# Fitting a minibinder to a DUF5697 protein

A methionine sits in a loop of our target, a DUF5697 family protein from Eubacteriales, offering a flexible, oily side chain at a site rich in charged residues. Facing it is a 69-residue minibinder made of two helices. Every structure and binding effect described here is computed, not measured.

Target sequence: MSFASKYRGKELTVMVKLLSVFGVVEVRQMRELFSHLDTKKYGKIMTLLHREGMVYTTPDAKYLASNRMSAAKVDISSSVSCFWALISIKDSIQDFCAGEMPALLTVSATGFDYDLIPVSEKALSLINDTCFDLPDGVRRLLVMRSINDAVKIERRMKNDFVIVVGEDGVTGSYEL

Starting binder: RRRRRRRRRERRRRRSEELEQIIEPIYDFLQDNDDFLDGGDVDDDDVEKLRRYLRELKRLVEEEAREAR

Co-folded model of the target and the binder:
């Protein structure tokens, strides 16, 4: 079932949930995720969310934030990269929830849970932690800016996947 | 480590049930007032209910995000 069909009528609540989890995303990313909404309906939802204090737009109009202080608290590069990864797999998603560190989000798809994990300096110690075990049926979806960053993944786990993200979205995906 | 992940899974499940109790009324409101986002008239009491559910939604999803971290 496509993302559009699965969340029809629930787009407002999904926007709020995702923005709270990611903290900060690009304005164009949220628009792209909900590209099935026409401009008028998307605009009305955004107007409602801004009026009710559920969403903030940064002064440069580049970012949506869950609160005024999110840009200072959030690793924006990691959030933006992982949101591009989410957009790329949106039609495979059955459900999602906030991720457990190092994951930003956990998505259910094709009978498995995928931990959406930014490959950042902050996350690498947890990514490489040899004392960490995933439950059966959980896989890692490792999000990075260059395939060359894959060398930083010193501990490999069964069915690790990589998504490489450029400035305008996903540029490649690989199984490790 | 395993006990922490099991406790987090149990909290996640409970949180998901709480979120569904908030999401369902919002969905029902938008279904029942399908022209609201297009400028249709809606009773002031119903709009106030929607605002309360939106605030509760935000509170719960922010709490979930903090607990996951």
């Amino acid at each position: 079932m496509s993302f559009a069909s699965k969340y029809r009528g629930k787009e407002l609540t999904v926007m709020v949930k995702l923005l709270s989890v990611f903290g900060v995303v690009e304005v164009r990313q949220m628009r792209e995720l909900f590209s099935h909404l026409d401009t008028k309906k998307y605009g009305k939802i955004m107007t409602l969310l801004h009026r009710e204090g559920m969403v903030y737009t940064t002064p440069d109009a580049k970012y949506l934030a869950s609160n005024r202080m999110s840009a200072a608290k959030v690793d924006i590069s990691s959030s933006v990269s992982c949101f591009w990864a989410l957009i790329s797999i949106k039609d495979s998603i059955q459900d999602f929830c906030a991720g457990e560190m190092p994951a930003l989000l956990t998505v259910s798809a094709t009978g498995f849970d995928y931990d959406l994990i930014p490959v950042s300096e902050k996350a690498l110690s947890l990514i490489n932690d040899t004392c960490f075990d995933l439950p059966d049926g959980v896989r890692r979806l490792l999000v990075m800016r260059s395939i060359n960053d894959a060398v930083k993944i010193e501990r490999r786990m069964k069915n690790d996947f990589v998504i490489v993200v450029g400035e305008d979205g996903v540029t490649g995906s690989y199984e490790l | 480590r395993r006990r922490r992940r099991r406790r987090r899974r149990e909290r996640r499940r409970r949180r998901s049930e709480e979120l569904e109790q908030i999401i369902e009324p919002i969905y029902d409101f938008l279904q029942d007032n399908d022209d609201f986002l297009d400028g249709g008239d809606v009773d002031d009491d119903d709009v106030e209910k929607l605002r309360r559910y939106l605030r509760e939604l935000k509170r719960l999803v922010e709490e979930e995000a903090r607990e996951a971290r």

Each mutant is built from the current lead, the best binder so far, and compared with it.

## 1. What does E20N/Y27H do?

In the binder's first helix, Glu20 has no lasting contact, while Tyr27 rests on target Gly9.

Result: Computed binding goes up, and this becomes the current lead. His27 lies against target Lys10 and Thr13, hydrogen-bonding to the latter. Asn20 finds no partner, so the small polar ring is the likelier contributor, though neither mutation is tested alone.

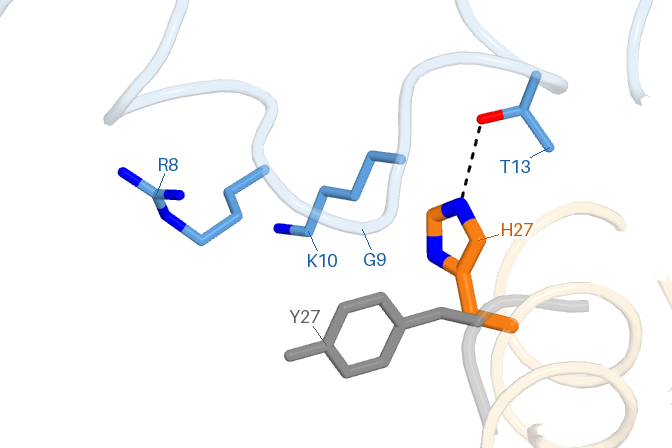
Y27H, with the old side chain gray, the new one orange, and target Gly9, Lys10 and Thr13 blue. Each close-up shows one of several predicted models, with close polar atoms joined by dashes; only those that persist from model to model count as bonds in the text.

## 2. How does L30Q/L57M/E62F fare?

Binder Leu30 grazes target Leu12. In the second helix, Leu57 meets target Thr13 and Val16, and Glu62 meets target Ser20.

Result: The predicted effect is negative. The binder shifts, Gln30 hydrogen-bonds to target Glu11 and Leu12, Met57 keeps the same partners, and Phe62 only skims Ser20. The new polar contacts may not repay the cost of shedding water.

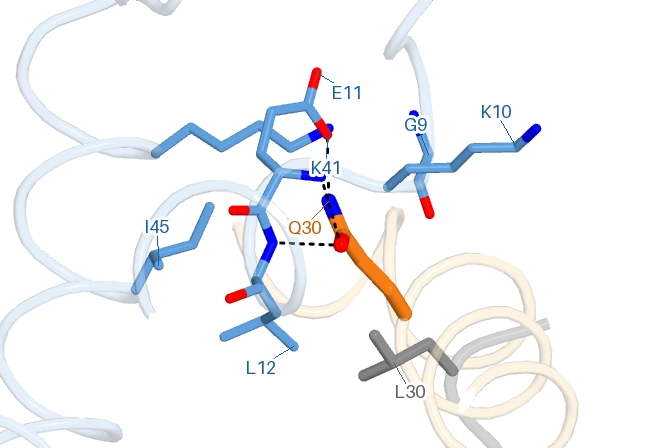
L30Q beside target Gly9, Glu11 and Leu12.

## 3. What happens with L37E/G39D?

In the binder's connecting loop, Leu37 leans on target Lys44 and Leu48, while Gly39 has no regular partner.

Result: The pair is predicted to destabilize the complex greatly. No reliable binding arrangement emerges. A charge probably suits Leu48 poorly, and losing glycine may also strain the loop.

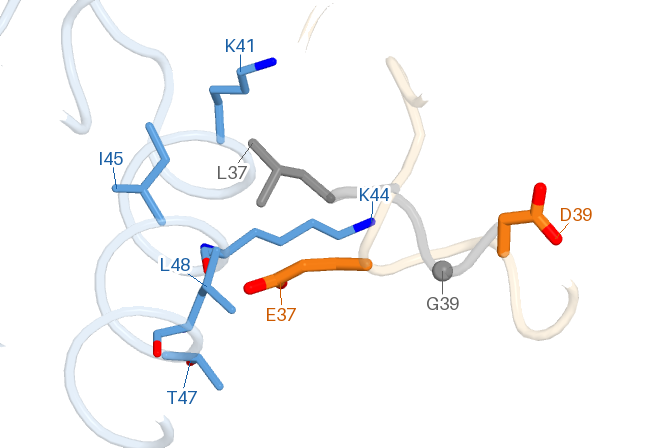
L37E/G39D overlaid on the current lead's pose, near target Lys44 and Leu48.

## 4. What about R12H/K58T/E64R?

Binder Arg12 touches target Cys97 and salt-bridges to Asp113. Binder Lys58 lies on target Met54 and hydrogen-bonds to the backbone of Gly53 and Ser66, while binder Glu64 touches target Ala98.

Result: This mutant is far inferior by the score and cannot be placed with confidence. Threonine may be too short to reach lysine's partners, although any of the mutations could be responsible.

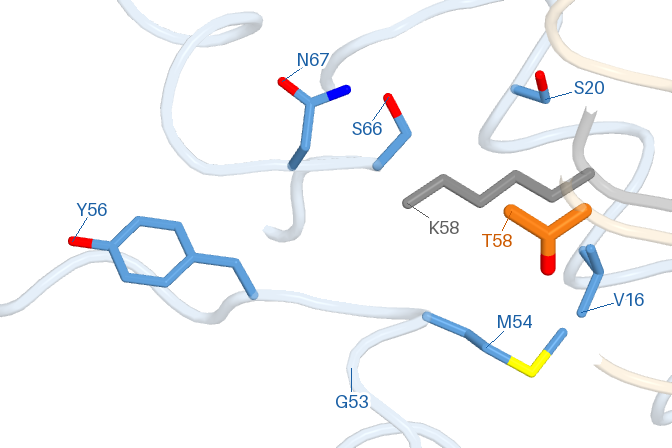
K58T with target Gly53, Met54 and Ser66.

## 5. What does R1Y/L37G/L50I change?

Of these binder residues, only Leu37 steadily engages the target, at Lys44 and Leu48.

Result: Computed binding goes down sharply, leaving the pose uncertain. Glycine removes the side chain altogether, so lost hydrophobic packing could explain both this and mutant 3.

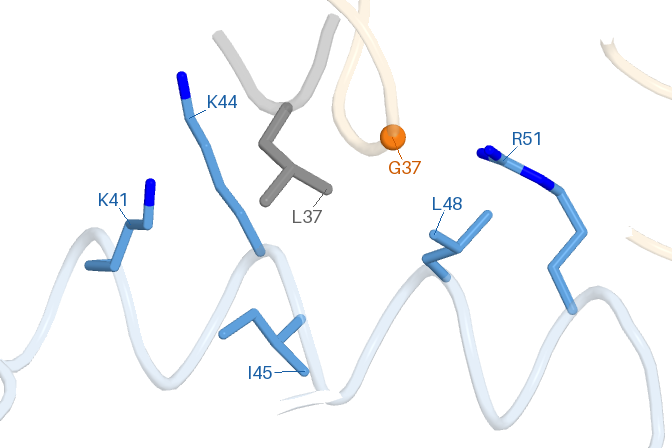
L37G overlaid on the current lead's pose, near target Lys44, Ile45 and Leu48.

## 6. How does I23R/I26M/L57V compare?

Binder Ile23, Ile26 and Leu57 gather around target Thr13, with Leu57 also reaching target Val16.

Result: These mutations are expected to hurt badly. In a shifted pose, Arg23 sits near target Lys10, Met26 loses contact, and Val57 meets target Thr13 and Lys17. Repulsion between positive charges and looser packing are plausible causes.

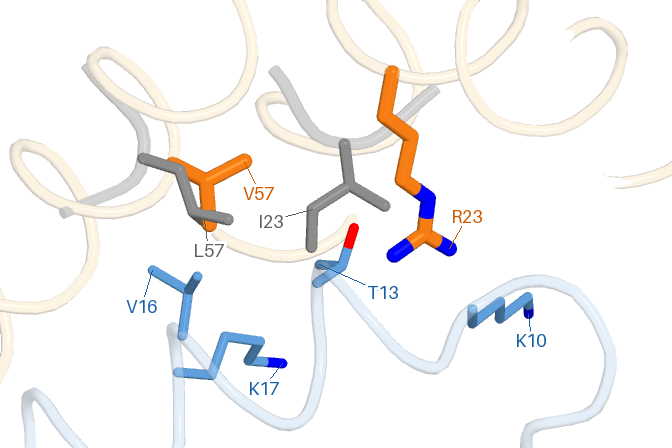
L57V and I23R with target Lys10, Thr13, Val16 and Lys17.

## 7. What comes of R4E/H27Y/V61L?

Binder Arg4 pairs with target Asp133, His27 hydrogen-bonds to target Thr13, and Val61 rests on target Lys17 and Ser20.

Result: By the score, the mutant is inferior. The binder moves, Glu4 has no partner, and Tyr27 lacks the Thr13 bond, while Leu61 adds target Val16. The lost polar contacts may outweigh that extra packing.

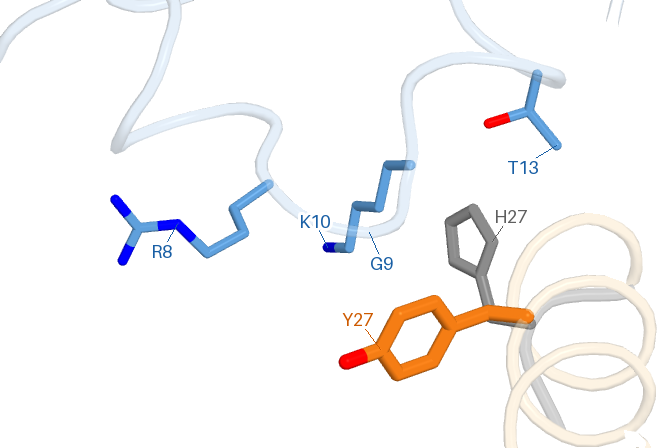
H27Y near target Gly9, Lys10 and Thr13.

## 8. What about S16N/L50F/K58R?

Binder Ser16 and Leu50 make no lasting contacts. Lys58 rests on target Met54 and bonds to the backbone of Gly53 and Ser66.

Result: The combination is predicted to stabilize the complex greatly and becomes the current lead. Arg58 keeps those contacts and also bonds to the Met54 backbone, Phe50 reaches target Leu48, and Asn16 brushes target Asp95. Arginine's broad hydrogen-bonding head and phenylalanine's larger surface may both contribute.

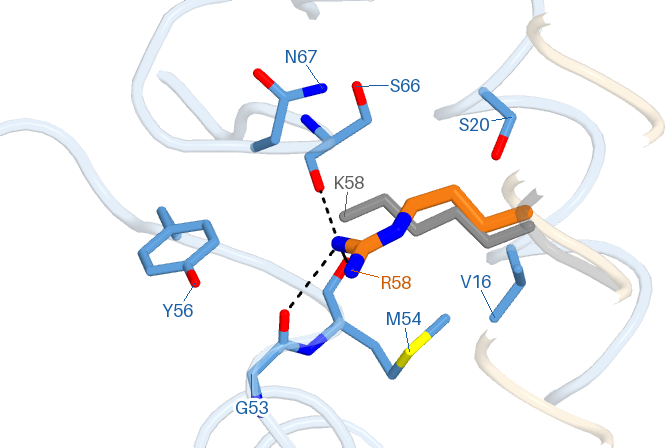
K58R with target Gly53, Met54 and Ser66.

## 9. What does R1K/L54V/R58Y do?

Binder Arg1 touches target Asp136. Leu54 and Arg58 both contact target Met54, with Arg58 also bonding to nearby target backbone.

Result: The predicted effect is strongly negative. Lys1 grazes target Asp133 and Val54 still meets Met54, but Tyr58 retains a backbone bond only to target Ser66. A hydroxyl probably cannot replace arginine's hydrogen-bond network.

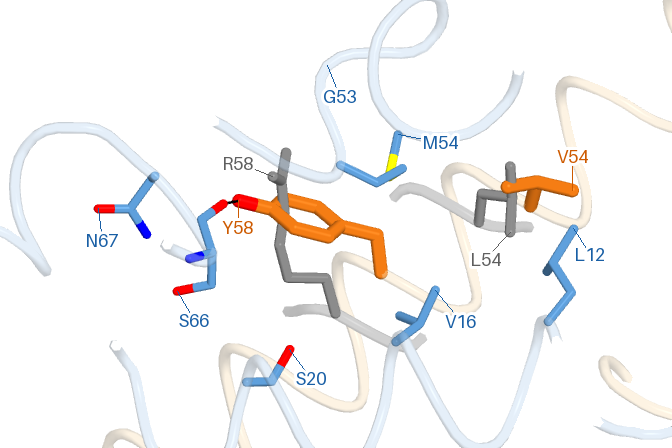
R58Y and L54V around target Val16, Met54 and Ser66.

## 10. How does R51H/E62L fare?

Binder Arg51 salt-bridges to target Glu52, and binder Glu62 hydrogen-bonds to target Ser66 and Asn67.

Result: Computed binding drops steeply. His51 hardly reaches Glu52, and Leu62 only skims Asn67. Histidine is shorter than arginine and mostly neutral, and leucine's side chain cannot hydrogen-bond, so either loss could matter.

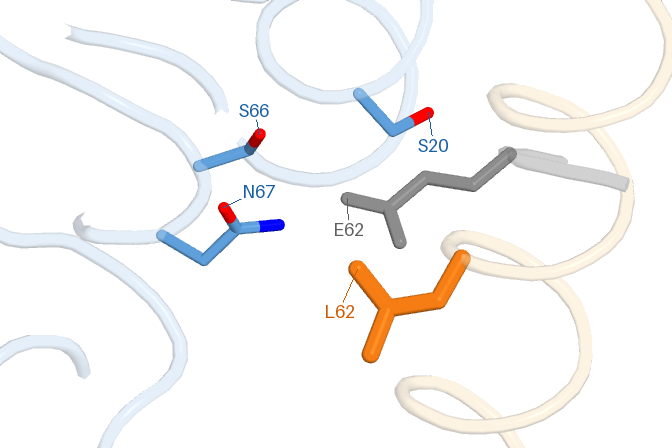
E62L beside target Ser20, Ser66 and Asn67.

## 11. What happens with R5E/R12M/E62H?

Binder Arg5 touches target Pro135 and Asp136, Arg12 engages target Cys97 and Asp113, and Glu62 bonds to target Ser66 and Asn67.

Result: Computed binding is about unchanged, and the current lead stays. Met12 spreads over target strand residues including Phe96, Cys97 and Thr106, while Glu5 still touches Asp136. That new packing may offset losing the Asp113 salt bridge and Glu62's hydrogen bonds.

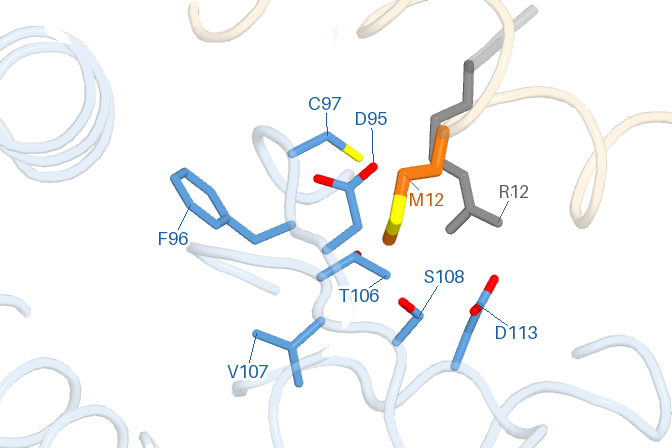
R12M with target Phe96, Cys97, Thr106 and Asp113.

## 12. What does V61L/E62A change?

Binder Val61 sits against target Lys17, Ser20 and Val21. Its neighbor Glu62 engages target Ser20, Ser66 and Asn67.

Result: The pair is expected to hurt. As the binder shifts, Leu61 trades Val21 for target Val16, and Ala62 makes no steady contact. Extra bulk at 61 or missing bonds at 62 could be the cause.

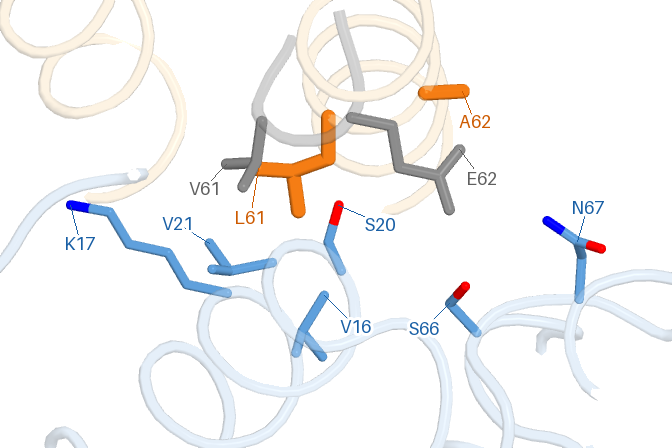
V61L/E62A near target Val16, Ser20, Val21 and Ser66.

## 13. How does R11H/F50M/R69Y compare?

Binder Arg11 pairs with target Glu100, and Phe50 covers target Leu48. The terminal Arg69 touches target Met101 and bonds to the backbone of Val21.

Result: A large destabilization of the complex is predicted. The pose changes, His11 and Met50 disengage, and Tyr69 merely brushes Met101. Contacts weaken at every mutated position, so the damage may be shared.

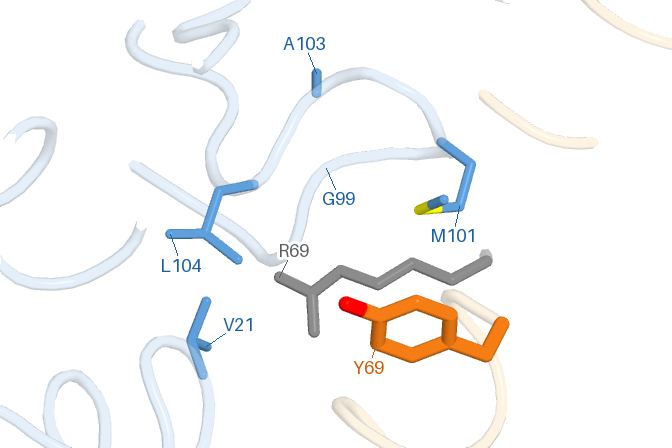
R69Y beside target Val21 and Met101.

## 14. What comes of I26L/H27Q/R51N?

Binder Ile26 and His27 both contact target Thr13, while Arg51 pairs with target Glu52.

Result: This mutant is much inferior by the score, with no dependable pose to inspect. As in mutant 10, position 51 loses its charge, but a poorer fit around Thr13 is also possible.

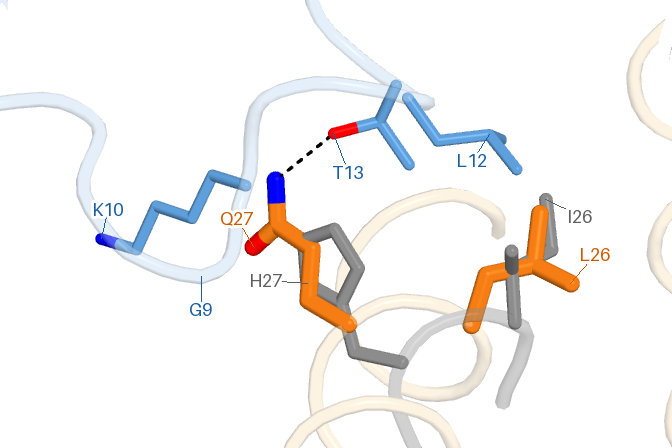
H27Q and I26L with target Gly9, Lys10 and Thr13.

## 15. What does R2S/R3E/E64M do?

Binder Arg2 and Arg3 have no regular partners, and Glu64 rests on target Ala98.

Result: The predicted effect is positive, making this the current lead. Met64 settles on target Cys97, Ser2 grazes target Asp133, and Glu3 stays free. The binder shifts, pairing its Arg8 with target Glu100 and its Arg9 with target Asp115. Methionine may suit this nonpolar spot, or less crowded positive charge may steady the first helix.

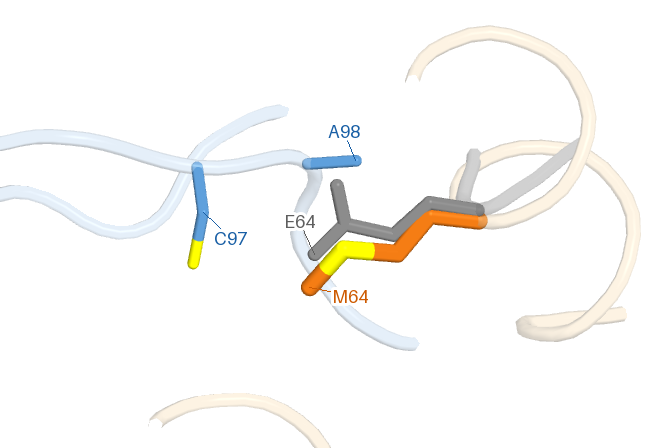
E64M beside target Cys97 and Ala98.

## 16. What about R1G/R13F/V61L?

Binder Arg1 bonds to the backbone of target Cys131, Arg13 has no lasting partner, and Val61 meets target Lys17, Ser20 and Val21.

Result: Computed binding goes down. Phe13 packs broadly on the target's strands, but binder Asn16 loses its bond to Lys17, Gly1 lacks the Cys131 bond, and Leu61 again swaps Val21 for target Val16. The new packing may displace more useful contacts.

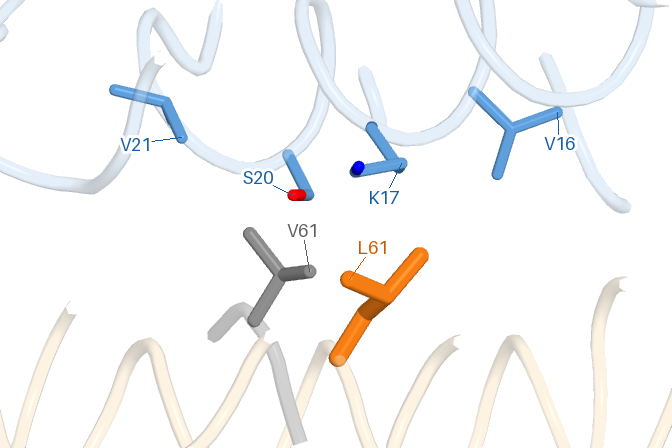
V61L with target Val16, Lys17, Ser20 and Val21.

## 17. How does N16D/P25K/A65L fare?

Binder Asn16 now hydrogen-bonds to target Lys17, Asp95 and the Phe96 backbone. Binder Pro25 has no steady contact, and Ala65 grazes target Ala98.

Result: The mutations are expected to hurt severely. Leu65 reaches target Val21 and Lys25 stays free, but Asp16 loses those hydrogen bonds. Aspartate lacks asparagine's donor group and probably repels Asp95.

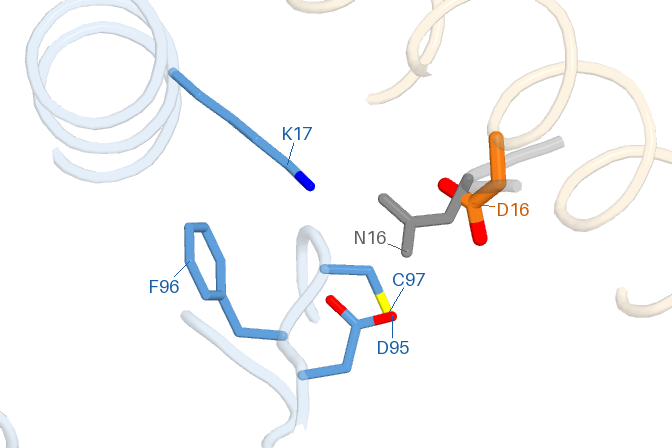
N16D near target Lys17, Asp95, Phe96 and Cys97.

## What this target wants

The best design is mutant 15, far superior to the start by the score. It carries R2S/R3E/S16N/E20N/Y27H/L50F/K58R/E64M, and its interface is predicted with confidence.

Final binder: RSERRRRRRERRRRRNEELNQIIEPIHDFLQDNDDFLDGGDVDDDDVEKFRRYLRELRRLVEEMAREAR

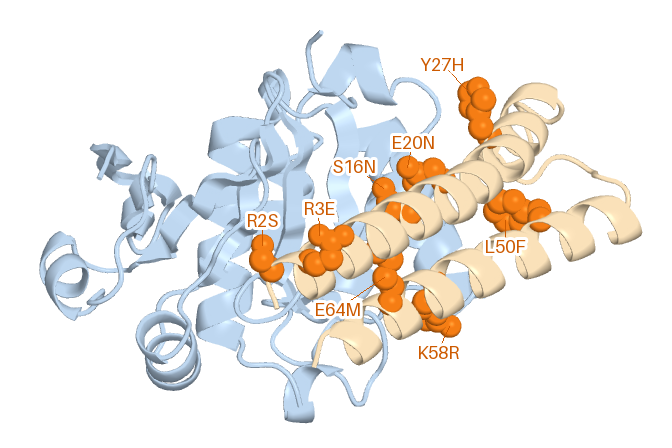
The final complex, with the target pale blue, the binder pale orange, and side chains that differ from the start as orange spheres.

Because the mutations come in groups, preferences at single positions are inferences. The predictions favor hydrophobic side chains along the target's helices: binder Ile23, Ile26 and Leu57 around target Thr13, binder Leu37 and Phe50 on target Leu48, and a compact Val61 by target Val21. Binder Leu54 and Met64 extend this packing to target Met54 and Cys97, respectively.

They also favor well-matched polar groups. Binder Arg58 donates hydrogen bonds to the backbone of target Gly53 and Ser66, and Arg51 complements target Glu52. The binder's neutral Asn16 and Asn20 bridge target Lys17 and Asp95, His27 fits beside target Gly9 and Lys10, and first-helix arginines meet target Glu100 and Asp115.

The predictions disfavor combinations that strip the binder's leucine from 37, its positive charge from 51 or its long basic side chain from 58. The same goes for those that put a positive charge at 23, an acid at 16 or the bulkier leucine at 61.